Researcher: The target is adenylate kinase from Bdellovibrionota: MKAIILGNSGSGKSWLGRKLSNIVRCNLIEMDKVFWEPGGFNKKRDSGILREEILKSTSSDSWVCEGVFGRIADLATPNANTIVLLDLSWDDCKKNLINRGPNYEDCQSESQAEQAFIELIDWAKDYSIRENHTSRKYHHDIYSVFEGEKILLKNREEVHDFVKKIENSI

The starting minibinder is: QSSASFEKLSEKIQEWLLEKYMAAQAAGSSDPDDFVLSSADQLIFMSLMDELSDEETKRFYKLYEERKKKQ

A model of the two together, with the target as the first chain:
Amino acid sequence: MKAIILGNSGSGKSWLGRKLSNIVRCNLIEMDKVFWEPGGFNKKRDSGILREEILKSTSSDSWVCEGVFGRIADLATPNANTIVLLDLSWDDCKKNLINRGPNYEDCQSESQAEQAFIELIDWAKDYSIRENHTSRKYHHDIYSVFEGEKILLKNREEVHDFVKKIENSI
Amino acid sequence: QSSASFEKLSEKIQEWLLEKYMAAQAAGSSDPDDFVLSSADQLIFMSLMDELSDEETKRFYKLYEERKKKQ
């Protein structure tokens, strides 16, 4: 399996990425982590270096790459054989985000965490409206032209059925 | 939104980006594992920075260095 997982915040892409990488016993490429130069939240990685890192990471026999960043997905698609699009409704994504709630451990105050949560909800709500590289439109464009195996998952039940299918094929 | 240059972003968005980056860099100099920005703020920051070219990104870092010198 050489799989790209795309979706909105609250769609379960990180959970699915970890689940699949554990089942297949392969590396998990997290788009949020490769975005930065080594050392965490530091500097945005140079585009040439990012390309080299993605090409290197996707040259292995199996891998899972998950995230919201369509530009990073574009770098991974040449080596991918599978694309998974988590196309849950906004209502489902919102329910998942609310169920997790604010991350009070990320912030110095309860008020700061609540404000950041409001901003996340607003940003995630914009997924179907915006047209940048983190948009539903951009993700669907990548999905639509992908020549490998294409998997569109629209709800939690379909996600769980897909995971079961992969477990049974190992 | 559109792939606008950093200079074309609203002044409010530019100040938001600089404020968040300055806060994160201050924490990083003390403890690289310290999460000053929430996971939500990091994601929003990344989505805005992702729309910048390499050239625009360099200009952002110059503005950060200039702001840092005034502290």

Modeller: All structures and binding outcomes here are computed from models, not measured.

Researcher: What about changing the binder's loop serine 38 to proline and helix 2 serine 47 to aspartate? Ser38 grazes the target's Asp106, Cys107 and Ala116, while Ser47 hydrogen-bonds to its Trp123.

Modeller: Predicted binding is greatly improved, making this the incumbent. Pro38 rests against target Cys107 and Ala116, and Asp47 adds hydrogen bonds to target Asn132 and Thr134. Proline may stiffen the loop while the carboxylate accepts more hydrogen bonds, but their effects aren't separated.

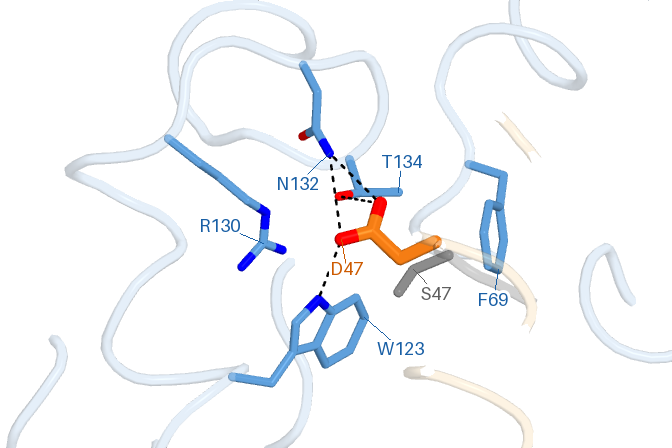
Serine 47 to aspartate near target Trp123, Asn132 and Thr134, with the old side chain gray, the new one orange and target residues blue. These views use one predicted model apiece and draw its polar contacts as dashes; the discussion ignores those that don't recur across predictions.

Researcher: And alanine 40 to valine, aspartate 47 to glutamate and glutamate 51 to aspartate, all in helix 2? Ala40 touches target Ala116 and Leu120, Asp47 holds those hydrogen bonds, and Glu51 brushes target Asn132.

Modeller: That is a much poorer predicted binder. Val40 reaches target Glu119, and Glu47 and Asp51 form salt bridges with target Arg130 and Arg71, respectively. But the binder shifts, and its Lys20 loses a salt bridge to target Glu119. Extra bulk may displace the helix.

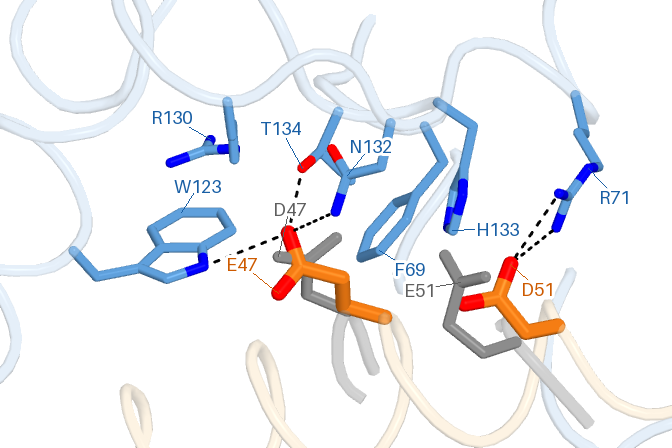
Aspartate 47 to glutamate and glutamate 51 to aspartate, near target Arg71, Trp123 and Arg130.

Researcher: Take lysine 20 to tyrosine and alanine 23 to leucine in helix 1, with phenylalanine 45 to arginine in helix 2. Lys20 pairs with target Glu119, Ala23 has no steady partner, and Phe45 lies against target Trp36.

Modeller: These are expected to hurt badly, and no reliable pose emerges. Removing a salt bridge and putting charge into an aromatic contact could both contribute.

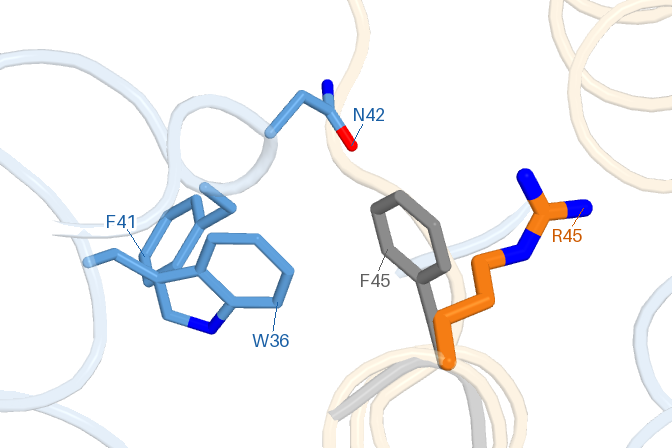
Phenylalanine 45 to arginine, near target Trp36 and Phe41.

Researcher: How about alanine 40 to arginine and leucine 43 to valine? In helix 2, Ala40 meets target Ala116 and Leu120, and Leu43 meets target Trp123.

Modeller: Predicted binding is sharply reduced. Val43 keeps its contact. Arg40 hydrogen-bonds to the target's Gly101 backbone but approaches its Arg100, so crowding and repulsion are plausible costs.

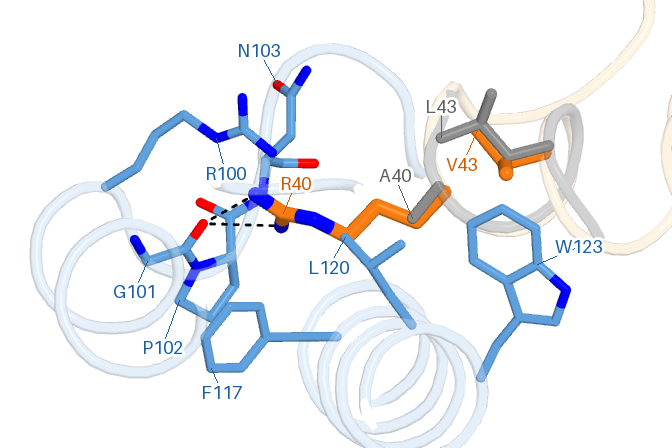
Alanine 40 to arginine and leucine 43 to valine, near target Arg100, Gly101 and Trp123.

Researcher: Consider valine 36 to alanine, glutamate 51 to aspartate and aspartate 54 to glutamate. The loop's Val36 skims target Phe41 and Gln108, and Glu51 skims target Asn132. In helix 3, Asp54 hydrogen-bonds to target Ser47 beside target Asp46.

Modeller: This is expected to be a far weaker binder, with no dependable placement. Acid length may matter, though the contacts don't identify a cause.

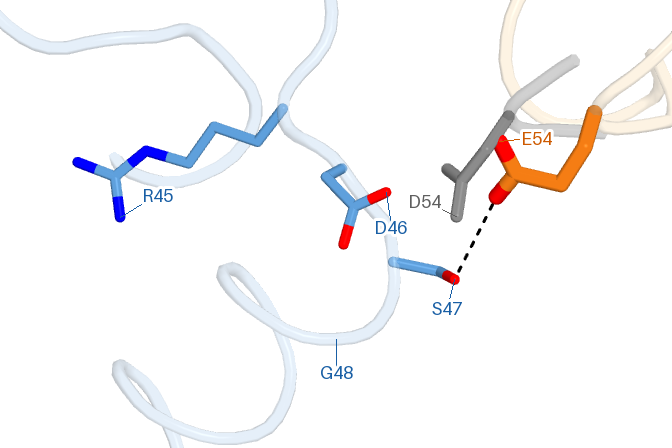
Aspartate 54 to glutamate, near target Asp46 and Ser47.

Researcher: What of alanine 24 to arginine, phenylalanine 45 to glutamine and glutamate 51 to alanine? Helix 1's Ala24 lightly touches target Gln108 and Gln112, Phe45 contacts target Trp36, and Glu51 grazes target Asn132.

Modeller: Predicted binding is much reduced, and the pose is uncertain. Losing the ring at 45 again is a reasonable suspect, though other mutations accompany it.

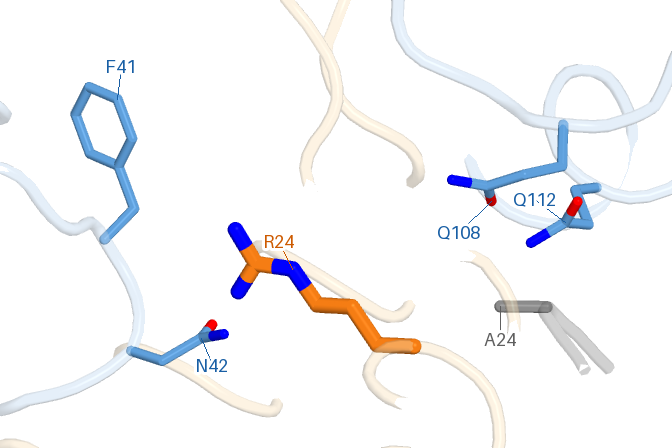
Alanine 24 to arginine, overlaid on the incumbent's pose near target Gln108 and Gln112.

Researcher: Within helix 2, what about isoleucine 44 to asparagine, methionine 46 to valine and aspartate 50 to glutamate? Ile44 contacts target Glu119 and Trp123, Met46 nestles among target Asp32, Phe35, Trp36 and Phe69, and Asp50 pairs with target Arg71.

Modeller: They are expected to hurt severely, leaving no convincing pose. Asparagine is polar and valine lacks methionine's reach, so hydrophobic packing probably suffers.

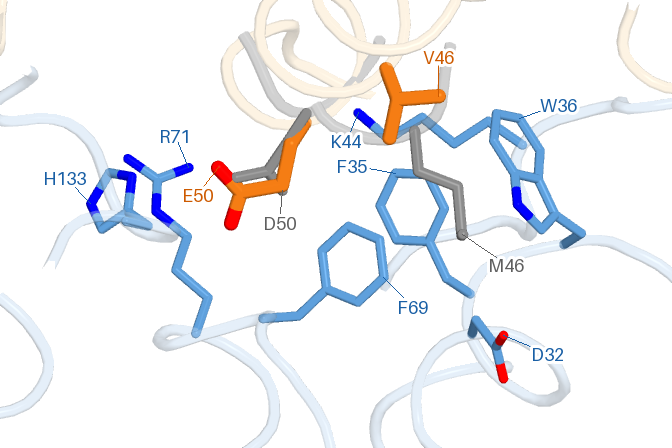
Aspartate 50 to glutamate and methionine 46 to valine, near target Phe35, Phe69 and Arg71.

Researcher: And aspartate 47 to proline, glutamate 51 to lysine and tyrosine 61 to histidine? Asp47 bonds to target Trp123, Asn132 and Thr134, and Glu51 brushes that Asn132. Helix 3's Tyr61 hydrogen-bonds to the target's backbone at Asn42 and Lys44.

Modeller: It is a far poorer predicted binder, without a trustworthy pose. A mid-helix proline may distort the backbone as well as remove hydrogen bonds, and histidine may fall short of tyrosine's partners.

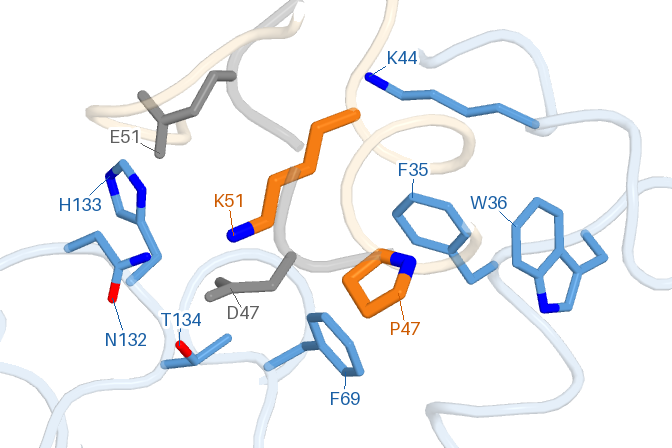
Aspartate 47 to proline and glutamate 51 to lysine, overlaid on the incumbent's pose near target Asn132, His133 and Thr134.

Researcher: Suppose we take serine 30 to glutamate, proline 38 to serine and aspartate 47 to serine. The loop's Ser30 has no stable contact, Pro38 sits on target Cys107 and Ala116, and Asp47 has its hydrogen-bond network.

Modeller: Predicted binding is heavily reduced. Glu30 finds no partner, Ser38 makes only glancing contact, and Ser47 hydrogen-bonds only to target Thr134. This supports Pro38 and Asp47 as a pair without showing which matters more.

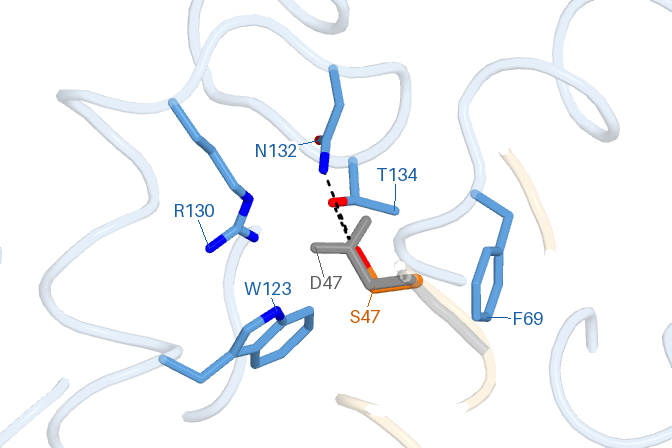
Aspartate 47 to serine, near target Trp123, Asn132 and Thr134.

Researcher: What about glutamine 42 to lysine, leucine 43 to tryptophan and aspartate 50 to tyrosine? These helix 2 residues contact target Phe41, Trp123 and Arg71, respectively.

Modeller: Expect a much weaker binder, with no settled pose. Tyrosine cannot keep the salt bridge, and tryptophan may be too large at 43.

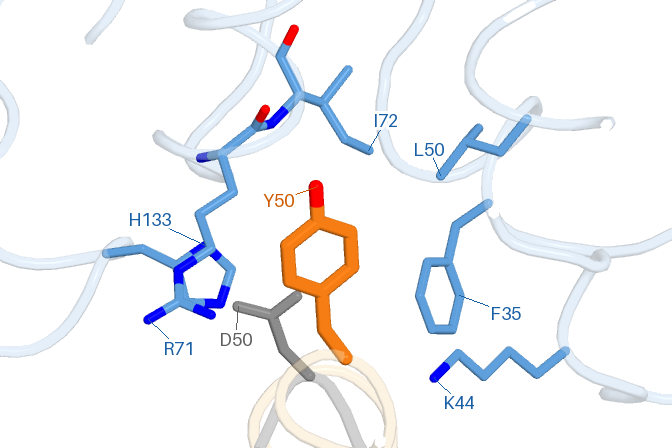
Aspartate 50 to tyrosine, near target Phe35, Arg71 and His133.

Researcher: Take serine 29 to glycine and aspartate 34 to serine in the loop, with aspartate 41 to leucine in helix 2. Ser29 grazes target Gln108, Asp34 has no steady partner, and Asp41 touches target Ala116 near the like-charged Glu119.

Modeller: These are expected to help, and the mutant becomes the incumbent. Gly29 still grazes target Gln108, Ser34 meets target Phe41, and Leu41 lies against target Ala116 and Glu119. The binder's Trp16 also hydrogen-bonds to that glutamate. Relieving repulsion is a plausible, unisolated explanation.

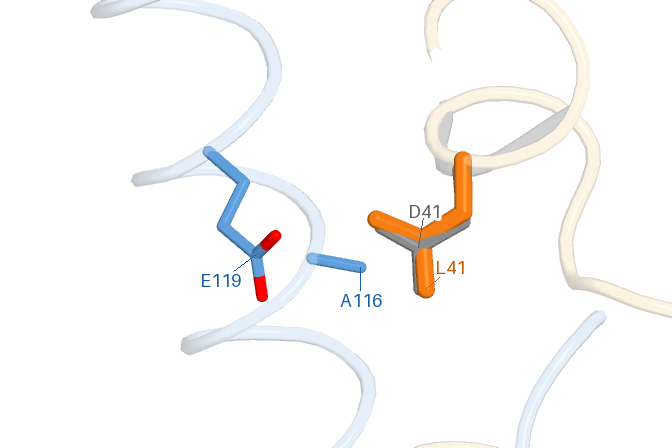
Aspartate 41 to leucine, near target Ala116 and Glu119.

Researcher: And glutamine 42 to histidine, aspartate 50 to histidine and leucine 52 to arginine? Gln42 now touches target Trp36, Asp50 engages target Arg71 and His133, and the backbone of loop residue Leu52 bonds to target Lys44.

Modeller: Predicted binding is greatly reduced, and the placement is unreliable. Lost charge pairing at 50 may contribute, as may a new positive charge near the target's lysine.

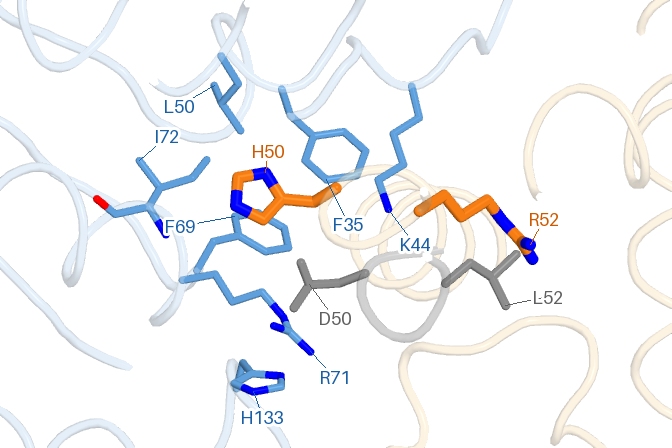
Aspartate 50 to histidine and leucine 52 to arginine, overlaid on the incumbent's pose near target Lys44, Arg71 and His133.

Researcher: How about lysine 20 to tyrosine, alanine 23 to threonine and serine 34 to isoleucine? Lys20 pairs with target Glu119, Ala23 skims target Gln112, and Ser34 contacts target Phe41.

Modeller: That is a substantially poorer predicted binder. None of the new residues holds a steady contact, and the binder's Trp16 also lets go of target Glu119. Losing that anchor probably loosens helix 1.

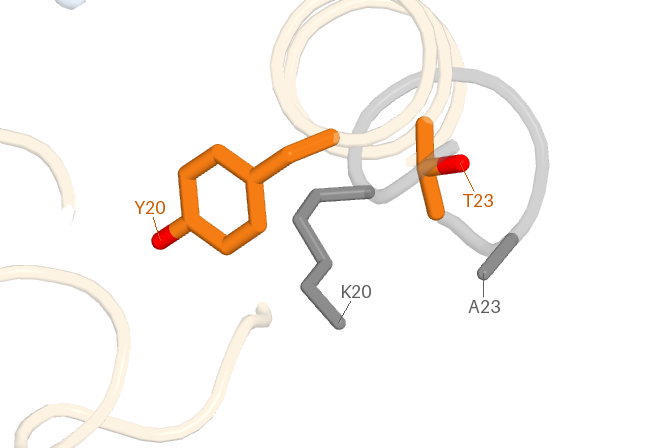
Lysine 20 to tyrosine and alanine 23 to threonine, with the earlier binder overlaid on the new pose.

Researcher: Consider serine 34 to aspartate, leucine 43 to phenylalanine and aspartate 54 to glycine. Ser34 touches target Phe41, Leu43 touches target Phe69 and Trp123, and Asp54 bonds to target Ser47.

Modeller: They are expected to hurt considerably, and no clear pose results. Phenylalanine may crowd the target's rings, while glycine gives up side-chain hydrogen bonds and can destabilize a helix.

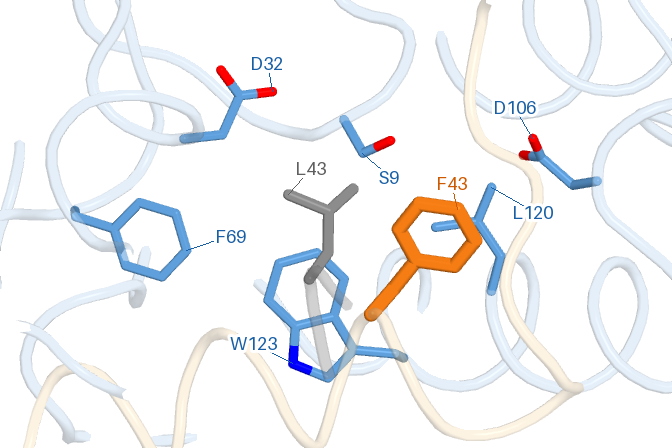
Leucine 43 to phenylalanine, overlaid on the incumbent's pose near target Phe69 and Trp123.

Researcher: What about serine 34 to aspartate, leucine 43 to valine and phenylalanine 45 to tyrosine? Ser34 and Leu43 start with those same contacts, and Phe45 meets target Trp36 and Asn42.

Modeller: Predicted binding is essentially unchanged, so the incumbent stays. Asp34 loses its contact, Val43 retains its partners, and Tyr45 still rests on target Trp36. Since Asp34 and Val43 seem tolerated, suspicion falls more on their earlier companions, including Phe43, Gly54 and Arg40.

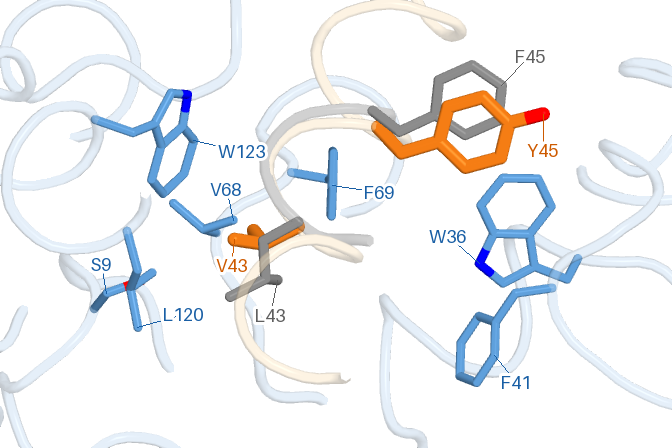
Leucine 43 to valine and phenylalanine 45 to tyrosine, near target Trp36, Phe69 and Trp123.

Researcher: And lysine 20 to arginine, leucine 37 to isoleucine and aspartate 54 to glutamate? Lys20 pairs with target Glu119, the loop's Leu37 makes a backbone hydrogen bond to target Asn42, and Asp54 bonds to target Ser47.

Modeller: This is expected to be a far weaker binder. Arg20 and Glu54 keep those interactions, but Ile37 loses the backbone bond and binder Trp16 loses its bond to target Glu119. These small changes don't fully explain so large a drop.

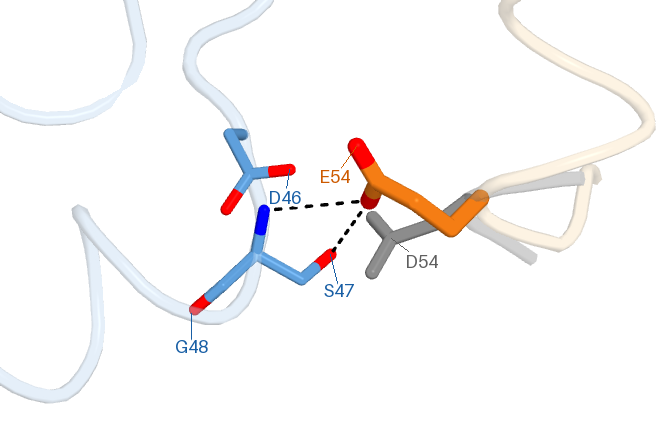
Aspartate 54 to glutamate, near target Asp46, Ser47 and Gly48.

Researcher: What of glutamine 1 to methionine, alanine 24 to asparagine and leucine 43 to proline? The terminal Gln1 has no steady partner, Ala24 brushes target Gln108 and Gln112, and Leu43 contacts target Phe69 and Trp123.

Modeller: Predicted binding is improved, and this becomes the incumbent. Met1 and Asn24 behave like their predecessors, and Pro43 keeps only target Trp123. Binder Ser39 gains a hydrogen bond to target Asn103, but so it does in some rejected mutants, leaving the improvement unexplained.

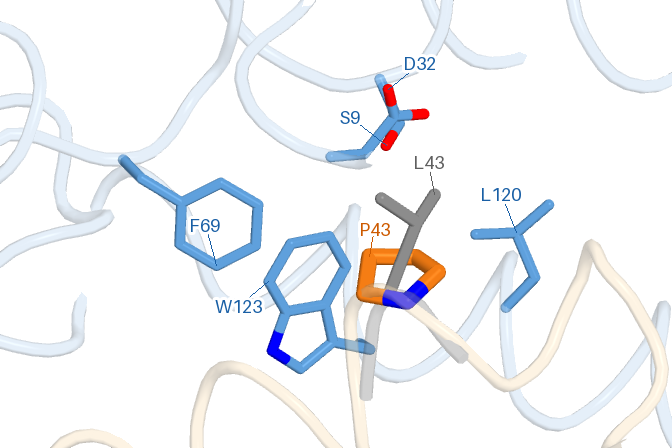
Leucine 43 to proline, near target Phe69, Leu120 and Trp123.

Researcher: Which design is best overall?

Modeller: This incumbent, a far better predicted binder than the start, with a confidently modelled interface: MSSASFEKLSEKIQEWLLEKYMANQAAGGSDPDSFVLPSALQPIFMDLMDELSDEETKRFYKLYEERKKKQ

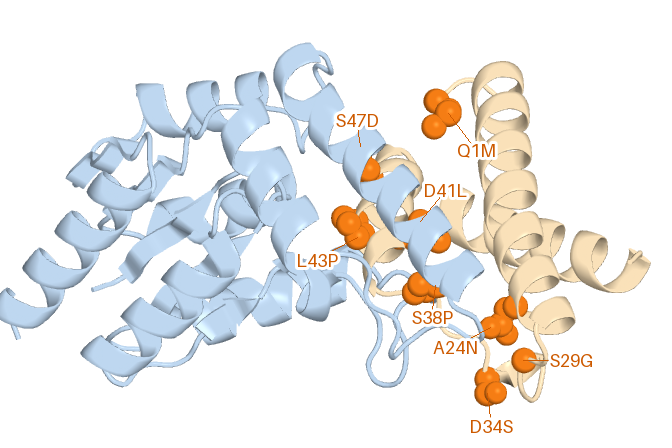
The final complex, with the target pale blue, the binder pale orange and side chains that differ from the start as orange spheres.

Researcher: What does this target want from a binder?

Modeller: The mutations come in groups, so individual preferences are inferences. The predictions favor a hydrophobic face on binder helix 2: small Ala40 against target Ala116 and Leu120, uncharged Leu41 beside target Glu119, and proline or a modest aliphatic residue at 43, with Ile44, against target Trp123. They also favor an aromatic ring at 45 on target Trp36, and Met46 reaching among the target's aromatics.

Around that face, they favor Asp47 for target Trp123, Arg130, Asn132 and Thr134, Asp50 for target Arg71, and Trp16 and Lys20 for target Glu119. The binder's Pro38 and Ser39 hold the target's loop around Asp106, while its Leu37, Asp54 and Tyr61 hold the loop and helix from target Asn42 to Ser47.

They argue against bulk at binder position 40, large rings at 43, replacing the ring at 45 with a polar chain, and removing or lengthening the aspartates at 47, 50 and 54.